# Reading the interface between a minibinder and YoeB

The surface this binder covers on YoeB, a putative bacterial mRNA interferase, runs from the N-terminal loop and strand onto a helical face, where hydrophobic side chains lie among lysines and glutamates. The binder is a helical miniprotein of 86 residues.

Target sequence: MRVYTINFHSQALEDIKKLKKSDKNSFKKLEKLLEELQAHPYSGTGKPEQLKYENKGEWSRRISQKHRLIYTVNDQEISVWVLAAQGHYGDK

Starting binder: MEEKERLAKAMLENFKRRAQKLGPELGNFLTKQGDILYEMKLQGKTHEELYKKLDEVAEEAEKITGDPDLAFALAFQARIRSFVNQ

The two are predicted to dock like this:
Amino acid sequence: MRVYTINFHSQALEDIKKLKKSDKNSFKKLEKLLEELQAHPYSGTGKPEQLKYENKGEWSRRISQKHRLIYTVNDQEISVWVLAAQGHYGDK
Amino acid sequence: MEEKERLAKAMLENFKRRAQKLGPELGNFLTKQGDILYEMKLQGKTHEELYKKLDEVAEEAEKITGDPDLAFALAFQARIRSFVNQ
Repeated sequence: MRVYTINFHSQALEDIKKLKKSDKNSFKKLEKLLEELQAHPYSGTGKPEQLKYENKGEWSRRISQKHRLIYTVNDQEISVWVLAAQGHYGDK
Repeated sequence: MEEKERLAKAMLENFKRRAQKLGPELGNFLTKQGDILYEMKLQGKTHEELYKKLDEVAEEAEKITGDPDLAFALAFQARIRSFVNQ
């Protein structure tokens, strides 16, 4: 059974702290998403999708209509790097 | 049910392995706090009570690490292995 280690970049930690203070429901969803990422980083809730172009290799899950969780998966190291839990951004 | 329990155990063992790399003081502290957070969830503690405990764990971890961002990350990692069985 593979269990992915969750690691956080500094920007993601700032985003998470902000959500914890300002948006209790989004923070609760974030916790559920992180639970899923440990077990199945490519599937689950929040419409997991792989980003394209300049964000190639990054994945997105929806936290709410306003926020997305951005992460990468390293299957060799069995790890996930959470890059951001940021407001909706335009992907061009 | 059995798959969720096996996953929770695997997440606990994975966290313990990472915690050992932090040295005995911080590692043992975070392992114990993760168990407490998990038990609080089983006891039906409210979201507010769990968040207050998370803040307390992060504050104590900061005293050991000297780094508030690292301390929060470690406290949060201990918390998320506590909630695998939702």

Every structure and outcome here is computed, and none is measured. Each mutant is compared with the baseline, the best design so far, and its swaps carry forward only if it becomes the new baseline.

## R18H, F72E and Q77I

Binder R18, in helix 1, lies against target T5 and hydrogen-bonds to N7 and the I6 backbone. In helix 4, binder F72 covers target I16 and K17, while binder Q77 meets target F8 and also bonds to the I6 backbone. True or false: swapping in histidine, glutamate and isoleucine, respectively, strengthens binding?

Result: False; predicted binding is far weaker. No reliable bound arrangement emerges. Lost hydrogen bonds and a charge beside target I16 are plausible causes, but the three swaps cannot be separated.

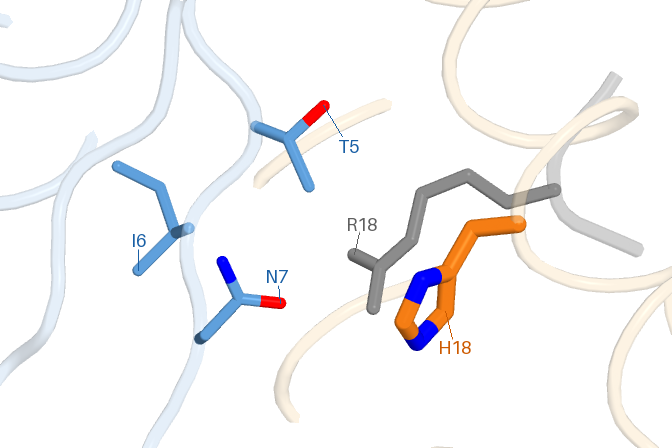
R18H beside target T5, I6 and N7, with the old side chain gray, the new one orange and target residues blue. The close-ups each come from a single predicted structure, whose polar contacts are dashed; the description keeps to bonds found in a majority of the models.

## L7Y, E48Y and Q77L

Binder L7, in helix 1, rests on target M1 and A39, and binder E48, in helix 3, forms a salt bridge with target K24. Both become tyrosine, while the strand-binding Q77 becomes leucine. Is this binder stickier?

Result: No, it is predicted to be far less sticky, and its placement is uncertain. Leucine cannot make glutamine's side-chain hydrogen bond, but losing the salt bridge or enlarging position 7 could also matter.

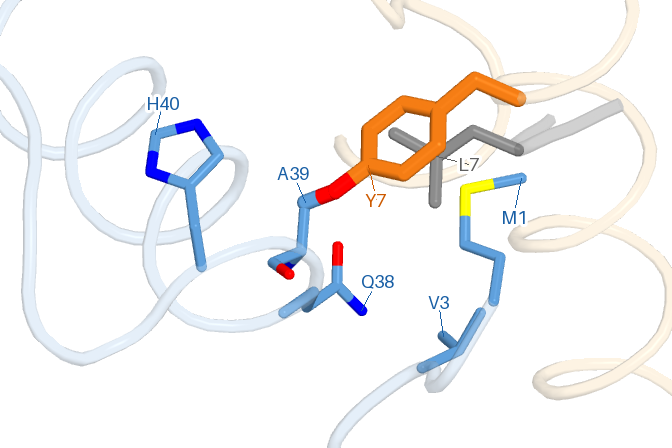
L7Y with target M1, V3, Q38, A39 and H40.

## P68V

Binder P68, early in helix 4, only grazes target K17. Does valine here render the binder less effective?

Result: Yes, far less effective in the prediction, with no dependable docking. So faint a contact does not explain the loss. Proline's rigid ring may help set the start of the helix.

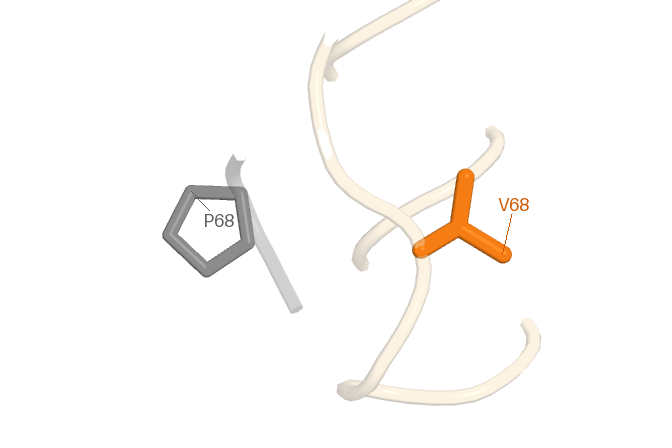
P68V laid onto the baseline's pose, with no target residue close enough to draw.

## F72A

The ring of binder F72 lies across target I16 and K17. After a swap to alanine, does binding go down?

Result: Yes, predicted binding falls steeply, and the binder has no trustworthy position on the target. A methyl group probably cannot cover the isoleucine and the lysine's hydrocarbon stem as the ring does.

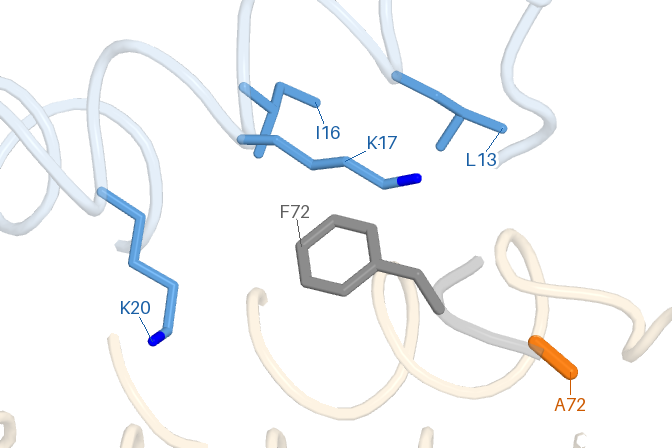
F72A laid onto the baseline's pose, with target L13, I16, K17 and K20.

## Y51D

Binder Y51, in helix 3, leans on target K20 and F27. True or false: a small, acidic aspartate here strengthens binding?

Result: True, predicted binding improves greatly, and this mutant becomes the baseline. D51 touches the same two residues. Its negative charge may suit the nearby target lysines, although no new salt bridge appears, or the tyrosine may simply fit poorly among its present neighbours.

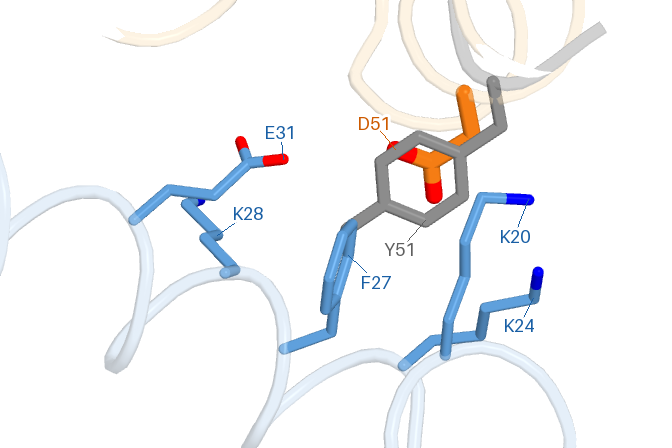
Y51D with target K20, K24, F27, K28 and E31.

## M11I

Binder M11, in helix 1, sits against target V3 and Q38. Does isoleucine make the binder stickier?

Result: No, it is modelled as less sticky. I11 keeps both partners, while binder F72 trades target K20 for L13. The branched side chain may shift how this baseline sits, but the local contacts do not explain the loss.

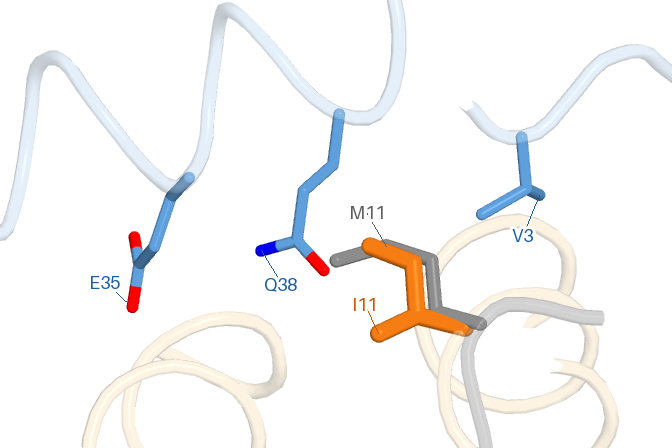
M11I with target V3, E35 and Q38.

## I80V

Binder I80, in helix 4, nestles against target I6 and L34, and its backbone hydrogen-bonds to target Q38. Does valine, one carbon shorter, render the binder less effective?

Result: Yes, it is predicted to be far less effective. V80 retains target L34 but loses I6 and the hydrogen bond. Isoleucine's extra reach apparently lets it span the target's strand and helix.

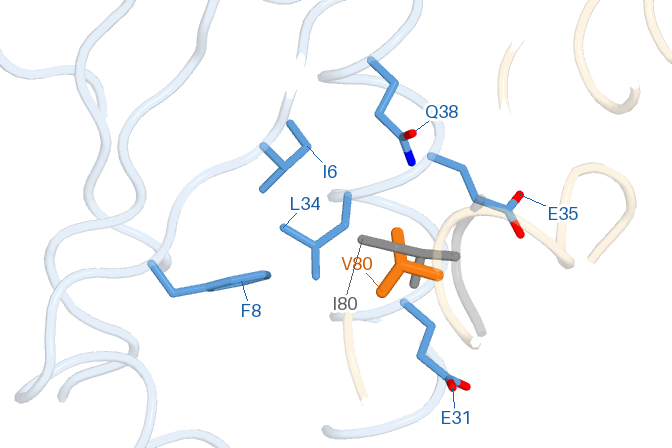
I80V with target I6, F8, E31, L34, E35 and Q38.

## F83A

Binder F83, in the loop after helix 4, just brushes target E35. Does binding drop when alanine replaces the ring?

Result: No, predicted binding stays about level, and the baseline stands. A83 brushes the same glutamate, suggesting that the ring adds little here.

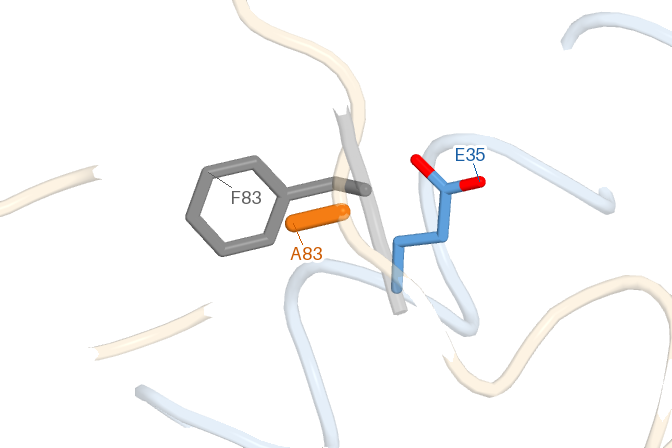
F83A beside target E35.

## D51Y, R79L and F83A

Binder D51 touches target K20 and F27. Binder R79, in helix 4, lies against target E31 and forms a salt bridge with it, and binder F83 skims target E35. True or false: tyrosine at 51, leucine at 79 and alanine at 83 together strengthen binding?

Result: True, predicted binding improves, and all three swaps enter the baseline. Y51 now contacts target F27 and K28 and hydrogen-bonds to E31. L79 rests against target E31, while binder A83 and I80 both meet target E35.

Why would tyrosine serve now, when aspartate outranks it in the starting design? Perhaps removing the arginine frees target E31 to accept the tyrosine's hydroxyl. That is an inference, and no single swap can take the credit.

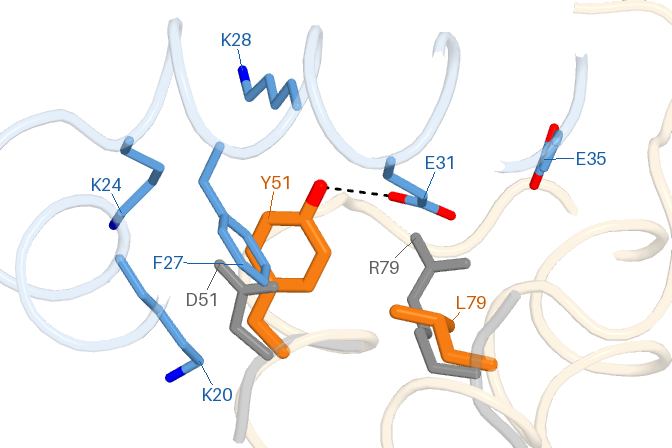
D51Y and R79L with target K20, K24, F27, K28, E31 and E35.

## R18Q

In this baseline, binder R18 lies along T5 of the target's strand. Does the shorter, neutral glutamine make the binder stickier?

Result: No, it is computed to be less sticky. Q18 still reaches target T5, but binder I80 loses target E35. The contacts at position 18 offer no clear reason.

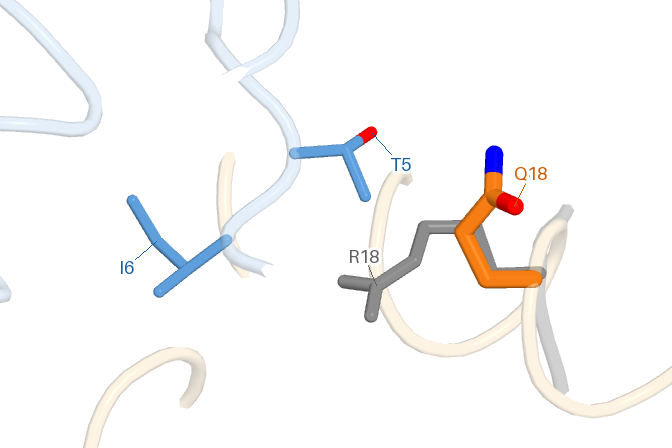
R18Q with target T5 and I6.

## L79V

Binder L79 presses against target E31. Does valine render the binder less effective?

Result: Yes, less effective by prediction. V79 only skims target E31 and E35. Binder I80 loses target E35, although binder Y51 gains packing against target E31. Valine is probably too short to cover the glutamate's stem.

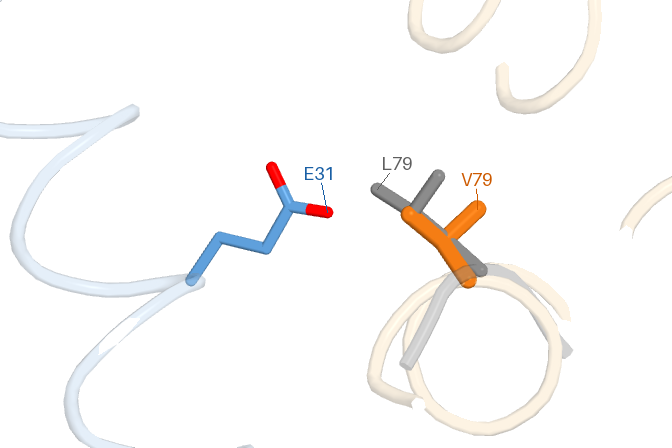
L79V beside target E31.

## M11I alongside Y51, L79 and A83

Binder M11 still contacts target V3 and Q38. With isoleucine swapped into this baseline, does binding go down?

Result: No, predicted binding holds about level, and methionine stays. I11 keeps both contacts, and binder I80 adds packing against target Q38. The cost of this swap seems to depend on the rest of the interface.

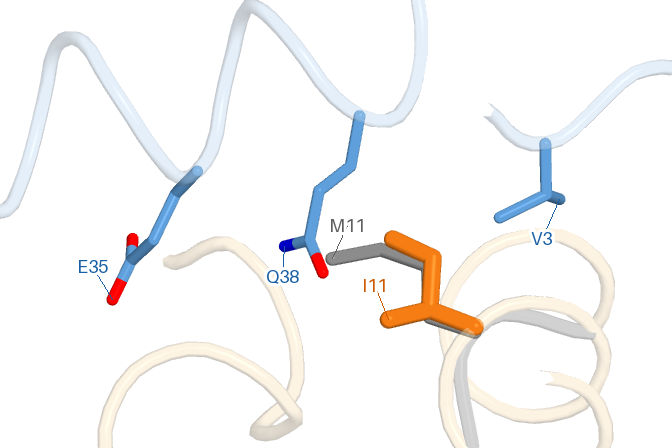
M11I with target V3, E35 and Q38.

## N14W

Binder N14, in helix 1, touches target V3 and hydrogen-bonds to T5. True or false: a broad tryptophan ring here strengthens binding?

Result: False; predicted binding weakens. W14 touches both residues but loses the hydrogen bond, and binder R18 no longer lies against target T5. Binder M11 gains target A39 and binder I80 gains target Q38, yet the added packing apparently cannot replace a small polar residue's fit to the strand.

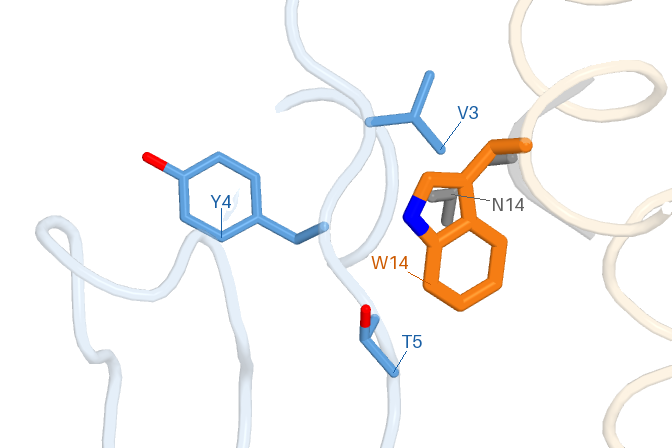
N14W with target V3, Y4 and T5.

## E48V, Y51R and F72M

Binder E48 lightly touches target K24. Binder Y51 meets target F27 and K28 and bonds to E31, while binder F72 spans target I16, K17 and K20. Do valine, arginine and methionine, respectively, make the binder stickier?

Result: No, it is predicted to be far less sticky, with no credible bound geometry. Removing an acid and adding a base near target lysines may be unfavorable, as may losing two rings, but the effects are entangled.

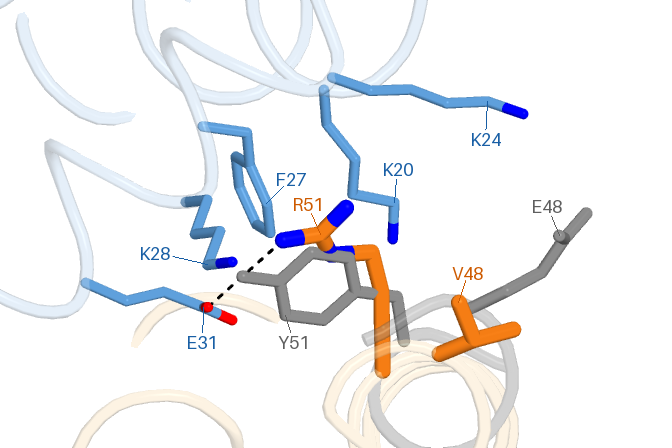
Y51R and E48V with target K20, K24, F27, K28 and E31.

## F72Y

Binder F72 covers target I16, K17 and K20. Does tyrosine, with its added hydroxyl, render the binder less effective?

Result: No; it is modelled as about equally effective, and phenylalanine stays. Y72 keeps only target K17, but binder Y51, D69 and I80 pick up target K20, L13 and Q38, respectively. Those gains may offset the losses.

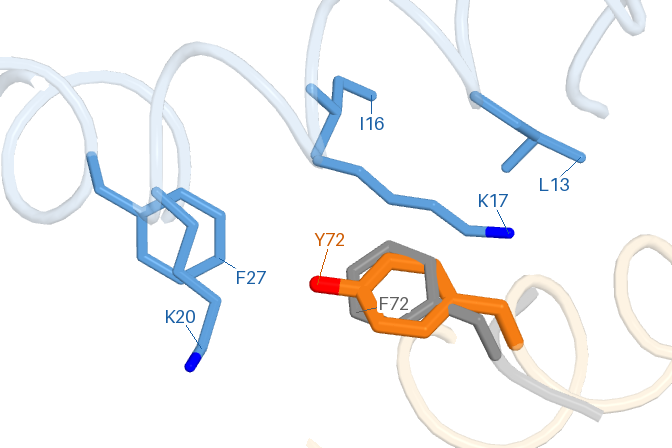
F72Y with target L13, I16, K17, K20 and F27.

## R81G

Binder R81, near the end of helix 4, makes only glancing contact with target Q38. Does binding fall when glycine removes the side chain?

Result: No, predicted binding rises instead, and R81G joins the baseline. G81 remains at the fringe of target Q38. Binder M11 gains target A39, while binder R6 and I80 lose target M1 and E35, respectively. These contacts do not settle the cause, though less bulk or a more flexible helix end might ease the fit.

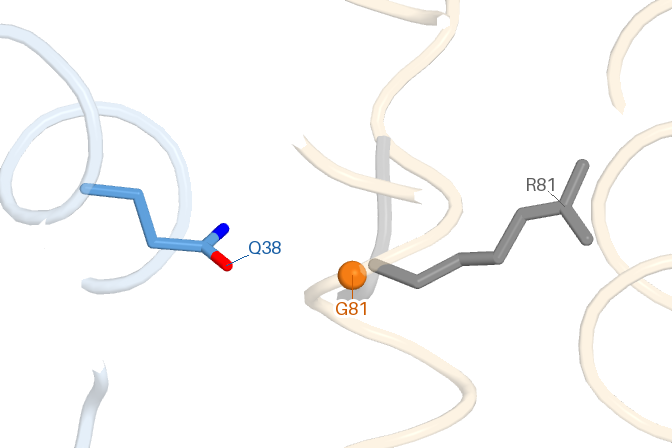
R81G beside target Q38.

## R18Q alongside G81

Binder R18 now both touches target T5 and hydrogen-bonds to N7. True or false: glutamine strengthens binding in this setting?

Result: False; predicted binding is essentially unchanged, and arginine stays. Q18 keeps target T5 and gives up the bond to N7. The contacts leave unexplained why this swap is tolerated here but costly in the previous baseline.

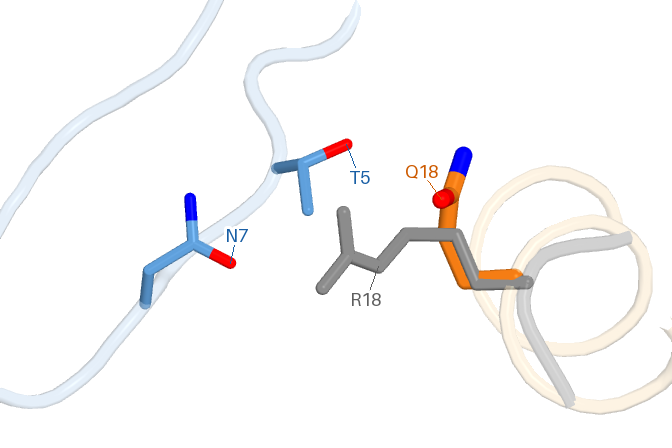
R18Q with target T5 and N7.

## K4R

Binder K4, in helix 1, has no lasting contact with the target. Does arginine make the binder stickier?

Result: No, it is predicted to be about equally sticky, so the baseline stands. R4 finds no steady partner either, and exchanging positive residues away from the interface probably changes little.

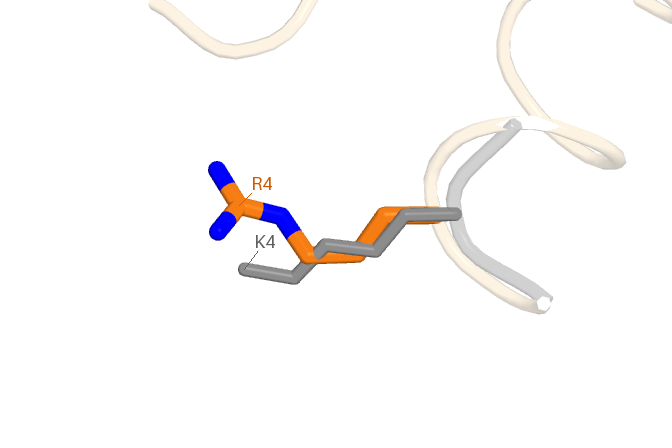
K4R, with no target residue close enough to draw.

## The overall best design

The best design is the baseline carrying R81G, and it is predicted to bind far better than the start. It differs from the start by R79L, R81G and F83A, with position 51 back at tyrosine.

Final binder: MEEKERLAKAMLENFKRRAQKLGPELGNFLTKQGDILYEMKLQGKTHEELYKKLDEVAEEAEKITGDPDLAFALAFQALIGSAVNQ

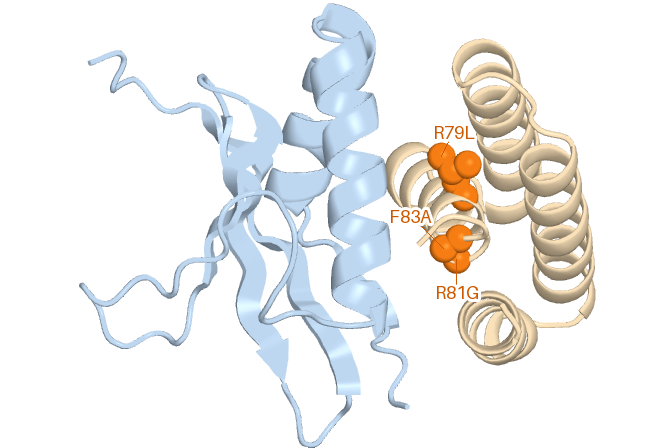
The whole final complex, with the target pale blue, the binder pale orange and side chains that differ from the start as orange spheres.

## What does YoeB want from a binder?

The predictions favor a hydrophobic core on binder helix 4. That means an aromatic ring at 72, either phenylalanine or tyrosine, and isoleucine at 80 to reach both target I6 and L34. Between them, binder F76, never varied, contacts target F8, I16, F27, L30 and L34.

Around target E31, the favored combination is binder Y51 with leucine at 79 and alanine at 83. With binder R79 and F83 in place, aspartate at 51 ranks far higher than tyrosine, so these positions are best chosen together. Glycine is favored over arginine at 81.

At the edges, the best model uses polar partners. Binder N14, R18 and Q77 hydrogen-bond to the target's strand, next to the hydrophobic contacts of binder L7 and M11. Binder E48, D55 and D69 pair with target K24, K20 and K17, and binder K41 with target E31 and E35, although no mutant tests these salt bridges alone.

The predictions argue against shrinking binder F72 to alanine, shortening L79 or I80 to valine, putting tryptophan at 14 and replacing P68 with valine. Both mutants with a hydrophobic residue at 77 fare badly, though each carries other swaps. M11I and R18Q are neutral at best, and their cost depends on the design around them.